# Mutating an antibody Fv against a Moraxella PIN domain

The target, a PIN domain from Moraxella: MAYLLDTHIVLWLNYEPHKITYELEQILLNKNHKIYFSSVNIWEVAIKSKLDKLDIVGANPKGLYDDLLDGGYDELAVLSKHCIQ

The starting Fv, numbered sequentially along each chain: VH: DVQLQESGPSLVKPSQTLSLTCSVTGDSIRGNFWSWIRKFPGNRLEYMGYVYTKSTAYYNPSLKSRISITRDTSKNQYYLDLNSVTTEDTATYYCANFLSAYWGQGTLVTVSA VL: DIVLTQSPATLSVTPGNSVSLSCRASQSIDKRLHWYQQKSHESPRLLIKYVSELVSGIPSRFSGSGSGTDFTLSINSVETEDFGMYFCQQHNFSSNTFGGGTKLEIK

The predicted pose of the binder on its target:
Amino acid sequence: MAYLLDTHIVLWLNYEPHKITYELEQILLNKNHKIYFSSVNIWEVAIKSKLDKLDIVGANPKGLYDDLLDGGYDELAVLSKHCIQ
Amino acid sequence: DVQLQESGPSLVKPSQTLSLTCSVTGDSIRGNFWSWIRKFPGNRLEYMGYVYTKSTAYYNPSLKSRISITRDTSKNQYYLDLNSVTTEDTATYYCANFLSAYWGQGTLVTVSA
Amino acid sequence: DIVLTQSPATLSVTPGNSVSLSCRASQSIDKRLHWYQQKSHESPRLLIKYVSELVSGIPSRFSGSGSGTDFTLSINSVETEDFGMYFCQQHNFSSNTFGGGTKLEIK
């Protein structure tokens, strides 16, 4: 089963793990699941950071990207053809 | 199958740093959460913390000023450093995966002058 | 921090009888409660995860139940190999504690 993380889940996993629910924990810890993050996640964090609207202490787009890759999640790039549909 | 093995000194002097290594075989440590747990004399278990990435780890609040858990993915190992130990840190130390389905054999560490 | 209180501290039982071990949490932990067995000179062994999910290879005489703050490990028809320590654990990404344990011993 493949999952694409929503931006706030990406932030919770890396900066606010106390917000991860039982249901989300089941998804994240199942080794049969393929877990992805997207360049949209990084872009949303970058925009909020530039607008000073990111409420999480220490969160930034570079650090988040590095942590997600180091955690073994695969990046799913958003291509123009994905947007046309 | 996943196997974990603790290694390190069995005797440490008070005020020194206790350093342990967990060697993992059968799976990559990258992409997983890896724990240290200790058992005191008297059969009390204490969860010490886990490491996930270079910059993401959890530490038991009672240990937070003294503990560091790190990893080396190239060696498939993760580490415990516990600073400023006292005799109250004498325990059997275990490494385990996050859901604690796989445990190392445990290593007794005695803190004594 | 979340406290897990196990009772009784020691439980004496004749093999063949059934027992129940209690674990009570100081606040709701949803379904994030796990049970371990530890025999002398061995590492802990995961028996049950998430309240009631029997781990592969664990005998079906073990079962778990409960929710919220009150949890029970049941052993139907205790066998001589079952004697030892039993621990409950609450486990998530930001909090992880063990109970004080219940010693299961031969009567």

All structures and binding effects described here are predictions, and none has been measured.

## Step 1: heavy-chain T56I/A101D, light-chain S52T/S94G

The starting Fv is the first template, the design to beat. Heavy-chain Thr56 hydrogen-bonds to target Asp67, and light-chain Ser94 rests against target Pro17 and His18. The other two positions make no steady contact.

Predicted affinity is essentially unchanged, so the template stays. Ile56 trades the hydrogen bond for packing against target Leu13 and Asn14, while Gly94 only grazes its neighbours. Gains and losses may cancel.

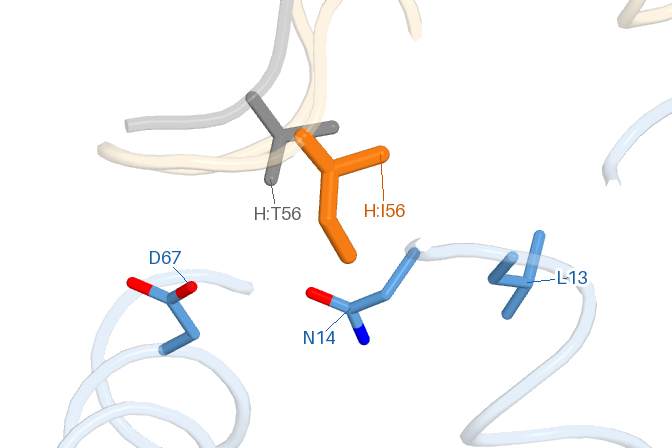
Heavy-chain T56I near target Leu13, Asn14 and Asp67, with the old side chain gray, the new one orange and target residues blue. These views use one predicted model apiece and draw its polar contacts as dashes; the text goes by what most predictions agree on, which may be fewer bonds.

## Step 2: heavy-chain N32Q

Asn32 donates or accepts hydrogen bonds through its amide, and here pairs with target Lys31. The mutation is expected to make little difference and is not kept. The longer glutamine hardly reaches the lysine, suggesting that this bond is dispensable.

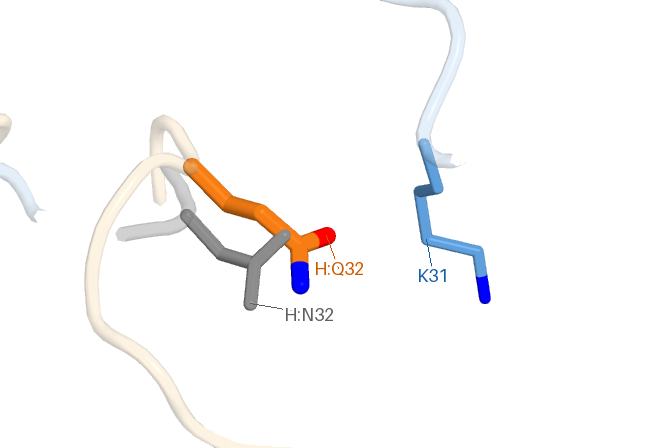
Heavy-chain N32Q beside target Lys31.

## Step 3: heavy-chain T56I

Thr56, a partner of target Asp67, now changes alone. Predicted affinity holds level, and the template is retained. Isoleucine lies against target Asn14, which may compensate for the missing hydroxyl.

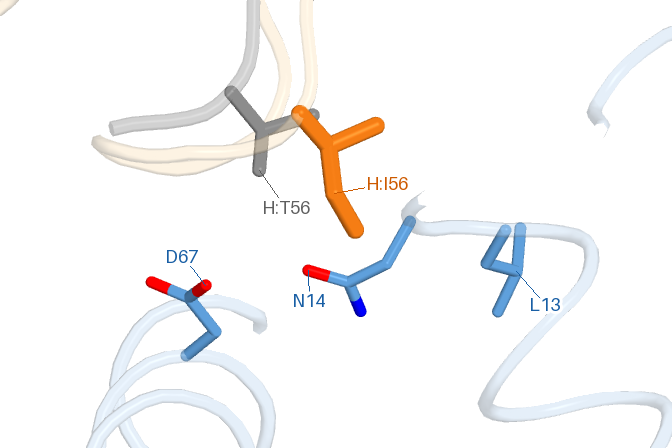
Heavy-chain T56I with target Leu13, Asn14 and Asp67.

## Step 4: heavy-chain Y52T, light-chain R32S

Heavy-chain Tyr52 packs against and hydrogen-bonds to target Gly71 and Tyr73. Light-chain Arg32 forms a salt bridge with target Glu25, bonds to the backbone of Ile20 and Thr21, and touches Tyr22.

The pair is expected to hurt and is dropped. No reliable binding arrangement emerges. Both replacements are probably too short to maintain these contacts, though either could be responsible.

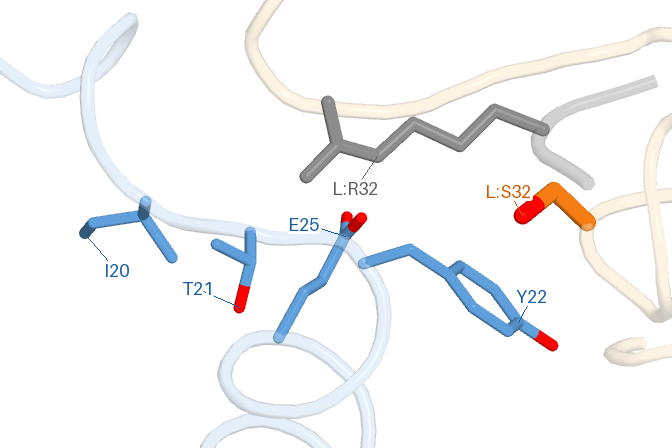
Light-chain R32S with target Ile20, Thr21, Tyr22 and Glu25.

## Step 5: light-chain S94G

Ser94 sits against target Pro17 and His18. Removing its side chain leaves predicted affinity about where it was, and the template stands. Glycine scarcely touches either residue, so this contact seems to contribute little.

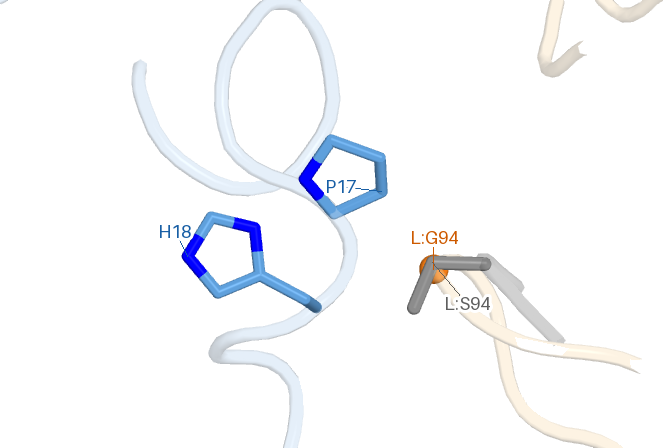
Light-chain S94G beside target Pro17 and His18.

## Step 6: heavy-chain N32Q, light-chain N92S

Heavy-chain Asn32 bonds to target Lys31, while light-chain Asn92 brushes target Glu25. No appreciable change in affinity is predicted, and neither mutation is adopted. Gln32 has no steady partner and Ser92 remains marginal, again suggesting that the Lys31 bond matters little.

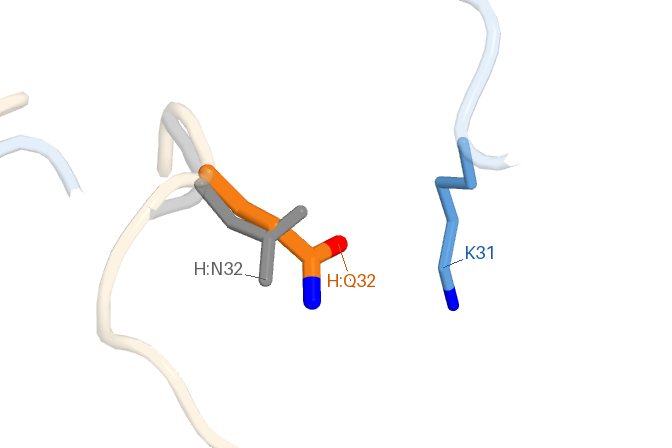
Heavy-chain N32Q near target Lys31.

## Step 7: heavy-chain R30K/Y52H/T56I, light-chain F93L

Heavy-chain Arg30 bonds to the backbone of target Leu69, Tyr52 engages target Gly71 and Tyr73, and Thr56 bonds to target Asp67. Light-chain Phe93 covers target Pro17, Ile20, Glu25 and Leu29.

Predicted affinity rises, and this design becomes the template. Lys30 lies against target Asp70, His52 preserves the ring packing and the Tyr73 bond, Ile56 meets Leu13, and Leu93 retains Ile20 and Glu25.

Heavy-chain CDR-H2 also changes partners. Its Lys54 backbone bonds to target Asp67 instead of Asp70, and its Ser55 gains target Asn14 and Val57. A better-seated loop may explain the gain, but no single mutation can be credited.

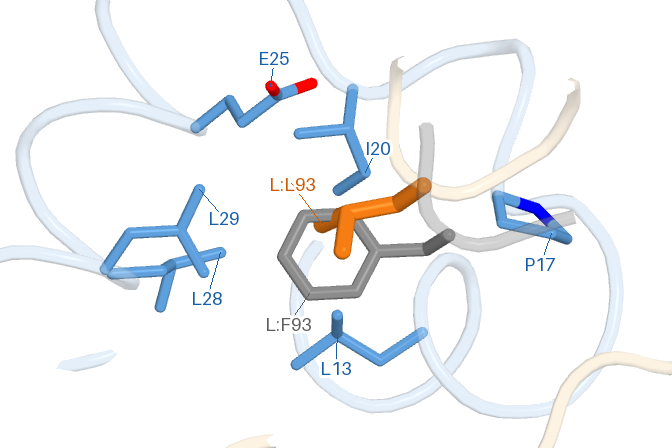
Light-chain F93L among target Pro17, Ile20, Glu25 and Leu29.

## Step 8: light-chain N92S/S94G

Asn92 lies at the edge of target Glu25, and Ser94 originally rested on target Pro17 and His18. Together the mutations are expected to enhance affinity, and both are carried forward.

Neither new residue makes much contact, but light-chain Arg32 regains a salt bridge with target Glu25 that had lapsed. Smaller residues may let this region settle. Both were neutral in earlier settings, so the benefit appears to depend on their pairing or on the new template.

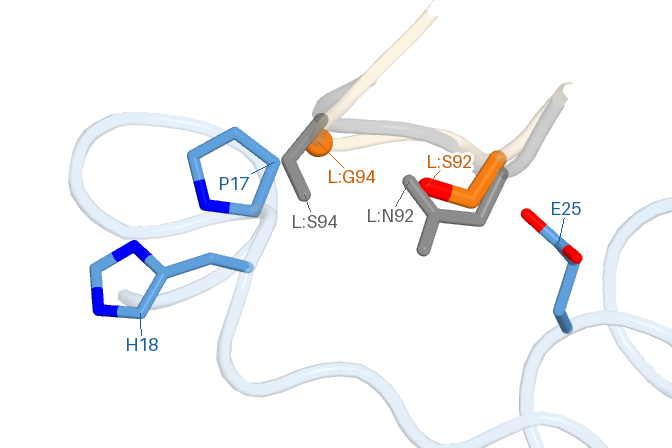
Light-chain N92S/S94G with target Pro17, His18 and Glu25.

## Step 9: heavy-chain K30L/F33L, light-chain H91Y/S92Y

Heavy-chain Lys30 and Phe33 contact target Asp70 and Leu29, respectively. Light-chain His91 and Ser92 only skim target Glu25.

Predicted affinity falls sharply, and the set is discarded. The model cannot place the Fv with confidence. Possible causes include losing a positive charge beside an aspartate, removing a ring from a hydrophobic contact, and crowding CDR-L3 with tyrosines.

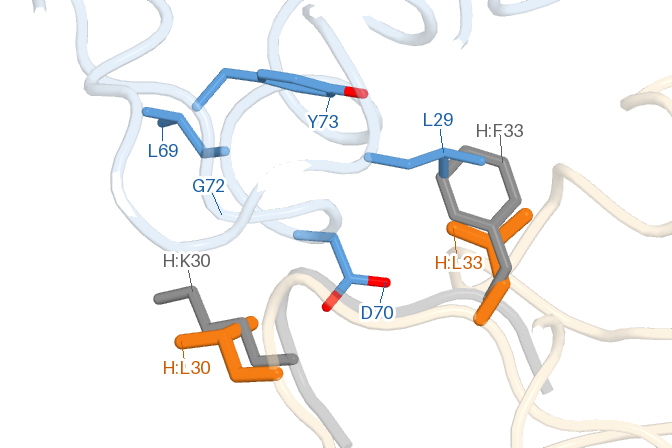
Heavy-chain K30L/F33L with target Leu29, Leu69 and Asp70.

## Step 10: heavy-chain H52Q/I56N

His52 packs against target Gly71 and Tyr73 and bonds to the latter, while Ile56 touches target Leu13. These mutations are expected to hurt badly, so the template stays.

Gln52 keeps only Gly71, and Asn56 bonds to the Leu13 backbone. Heavy-chain Thr53 and Lys54 lose their bonds to target Asp67, and Ser55 loses target Asn14. The ring and the branched side chain may together hold this loop in register.

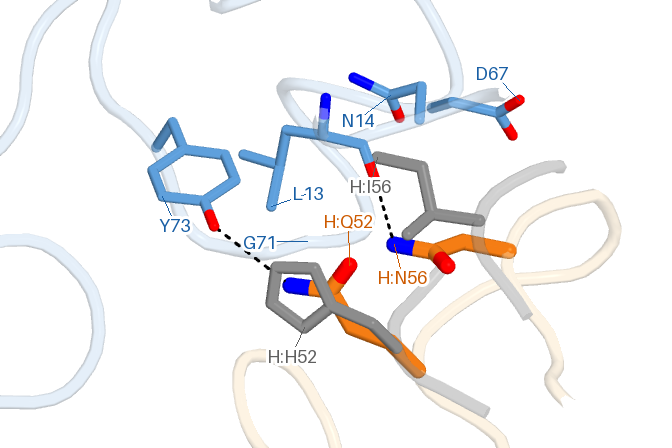
Heavy-chain H52Q/I56N with target Leu13, Asn14, Asp67, Gly71 and Tyr73.

## Step 11: heavy-chain D27V/G31L, light-chain Y50A/G94N

Heavy-chain Asp27 forms a salt bridge with target Lys31, and Gly31 skirts target Asp70 to Gly72. Light-chain Tyr50 packs against target Tyr22 and Gln26, bonding to the latter, while Gly94 grazes target Pro17 and His18.

A large drop in predicted affinity rules out this combination. The Fv shifts, placing Val27 on target Leu29 and Leu31 on target Gly72 and Tyr73, while Ala50 and Asn94 lack steady partners. The new hydrophobic contacts apparently cannot repay the loss of the original fit.

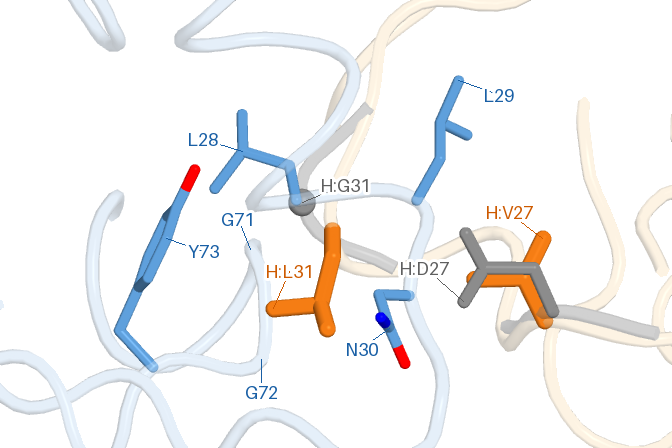
Heavy-chain D27V/G31L near target Leu29, Gly72 and Tyr73, with the old binder overlaid on the new pose.

## Step 12: heavy-chain T53K

Thr53 both touches and hydrogen-bonds to target Asp67. Lysine is expected to reduce affinity greatly and is not retained. No dependable pose results. Although its charge complements the nearby aspartates, lysine is probably too long for a site that suits a compact hydroxyl.

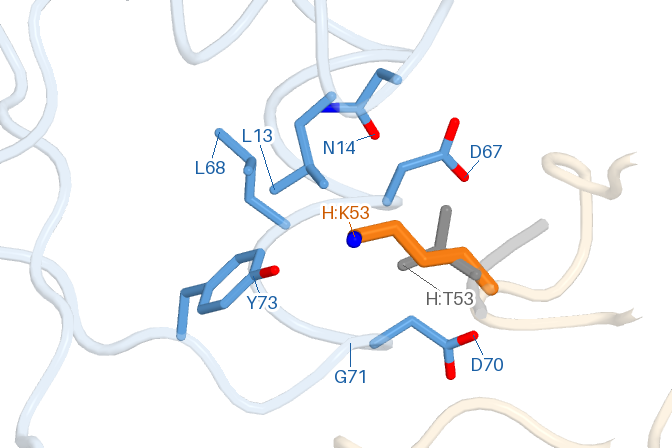
Heavy-chain T53K among target Leu13, Asp67, Asp70 and Tyr73.

## Step 13: heavy-chain F33L/K54H, light-chain K31V/Y50F

Heavy-chain Phe33 touches target Leu29, and the Lys54 backbone bonds to target Asp67. Light-chain Lys31 and Tyr50 both contact target Tyr22, with Tyr50 also bonding to target Gln26.

Predicted affinity falls steeply, leaving the template in place. The complex has no convincing arrangement. Losing the tyrosine hydroxyl or the lysine near the acidic helix could contribute. F33L also appears in step 9, which makes it suspect without isolating it.

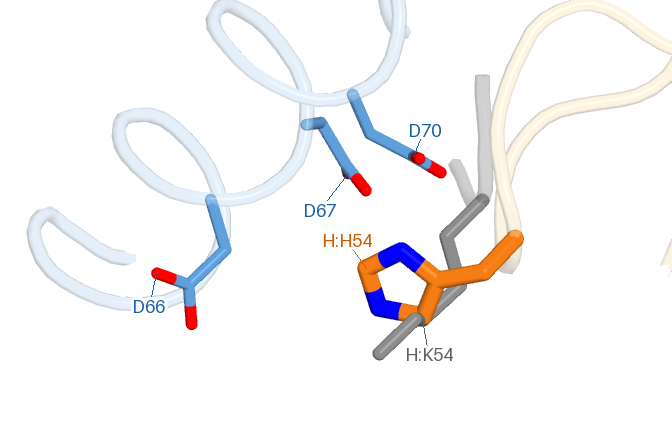
Heavy-chain K54H near target Asp66, Asp67 and Asp70.

## Step 14: heavy-chain S55T

Ser55 hydrogen-bonds to target Asn14 and Asp67. The mutation is expected neither to help nor to hurt, and serine stays. Threonine preserves the bonds and packs against target Val57 and Asp67, so its extra methyl seems merely tolerated.

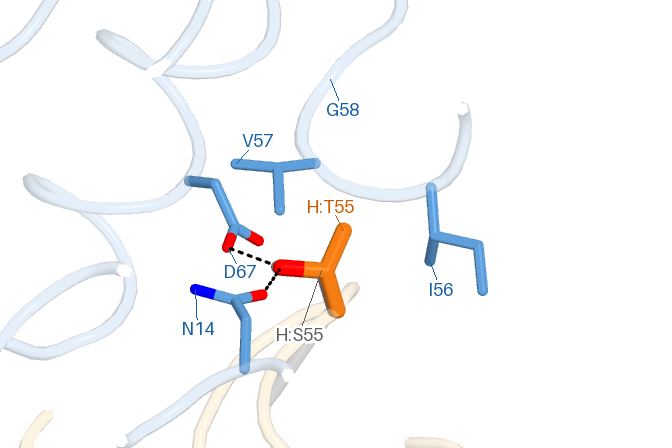
Heavy-chain S55T with target Asn14, Val57 and Asp67.

## Step 15: heavy-chain I56L, light-chain L93N

Heavy-chain Ile56 touches target Leu13. Light-chain Leu93 packs against target Ile20 and Glu25, with a backbone bond to the glutamate.

The pair is expected to reduce affinity severely and is set aside. Leu56 meets target Asn14 instead, Asn93 has no steady contact, and the same CDR-H2 bonds disappear as in step 10. Altered branching may unseat that loop, while an amide probably suits the Ile20 patch poorly.

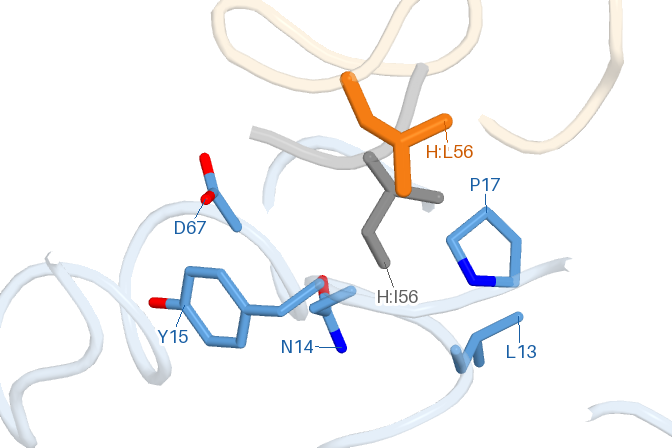
Heavy-chain I56L with target Leu13, Asn14 and Asp67.

## Step 16: light-chain H91P

His91 has only a glancing contact with target Glu25. Proline is expected to help, and it enters the template.

Pro91 itself remains peripheral, but light-chain Ser92 now hydrogen-bonds to target Glu25, and heavy-chain Gly31 forms a backbone bond with target Gly71. Proline restricts backbone rotation and may hold CDR-L3 in a favorable shape.

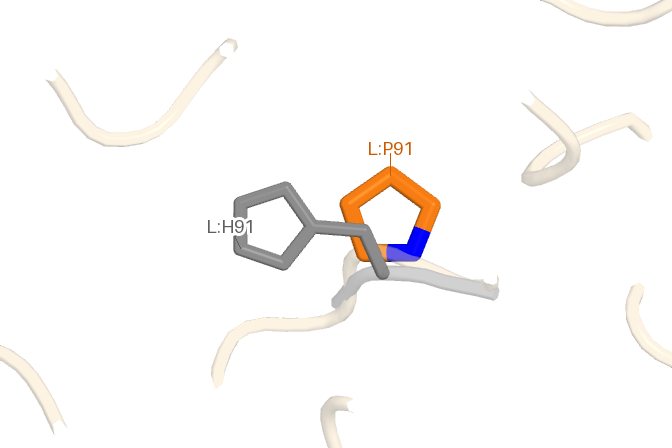
Light-chain H91P, with no target residue close enough to be drawn.

## Step 17: heavy-chain S55T

In the current template, Ser55 bonds to target Asn14 and Asp67 and touches Val57. Predicted affinity again scarcely moves, so serine remains. Threonine keeps these contacts and adds packing on Asp67, suggesting that either small hydroxyl residue serves.

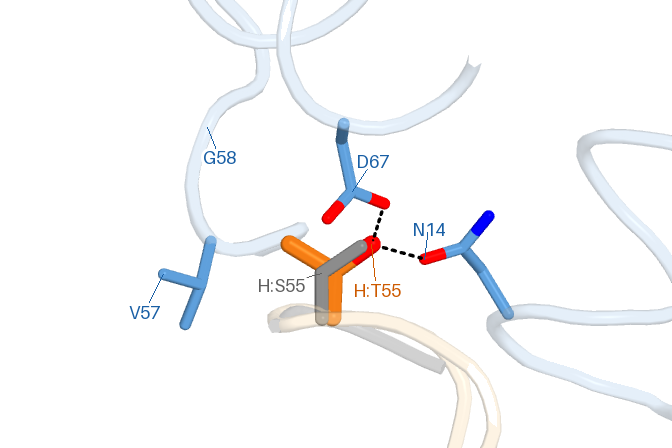
Heavy-chain S55T beside target Asn14, Val57 and Asp67.

## The final design

The best design comes from step 16 and carries heavy-chain R30K/Y52H/T56I and light-chain H91P/N92S/F93L/S94G. Its predicted affinity is far above that of the starting Fv, although the modelled interface is only moderately certain.

Its sequence: VH: DVQLQESGPSLVKPSQTLSLTCSVTGDSIKGNFWSWIRKFPGNRLEYMGYVHTKSIAYYNPSLKSRISITRDTSKNQYYLDLNSVTTEDTATYYCANFLSAYWGQGTLVTVSA VL: DIVLTQSPATLSVTPGNSVSLSCRASQSIDKRLHWYQQKSHESPRLLIKYVSELVSGIPSRFSGSGSGTDFTLSINSVETEDFGMYFCQQPSLGSNTFGGGTKLEIK

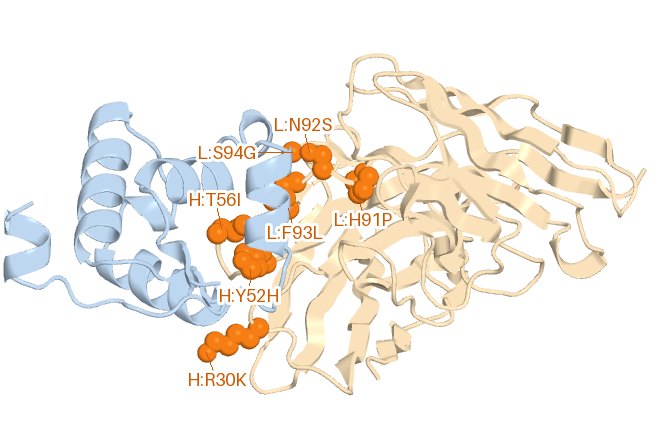
The final complex, with the target pale blue, the binder pale orange and side chains that differ from the start as orange spheres.

## What this target wants from a binder

Around target Asp67 and Asn14, the predictions favor small hydroxyl side chains: threonine at heavy-chain 53, and serine or threonine at 55. The best designs flank these with histidine at 52, against target Gly71 and Tyr73, and isoleucine at 56, against target Leu13. Heavy-chain Lys30 and Arg71 supply positive charge beside target Asp70, while Phe33 and Phe98 cover target Leu29.

Around target Glu25, the predictions favor light-chain Arg32 for the salt bridge and a compact CDR-L3 of Pro91, Ser92, nonpolar Leu93 and Gly94. Light-chain Tyr50 offers both a ring for target Tyr22 and a hydroxyl for target Gln26.

The clearest thing to avoid is lysine at heavy-chain 53, despite its attractive charge. Combinations that remove interface rings, add bulk to these tight loops or replace nonpolar contacts with amides are also predicted to bind more weakly, though their individual mutations remain untested.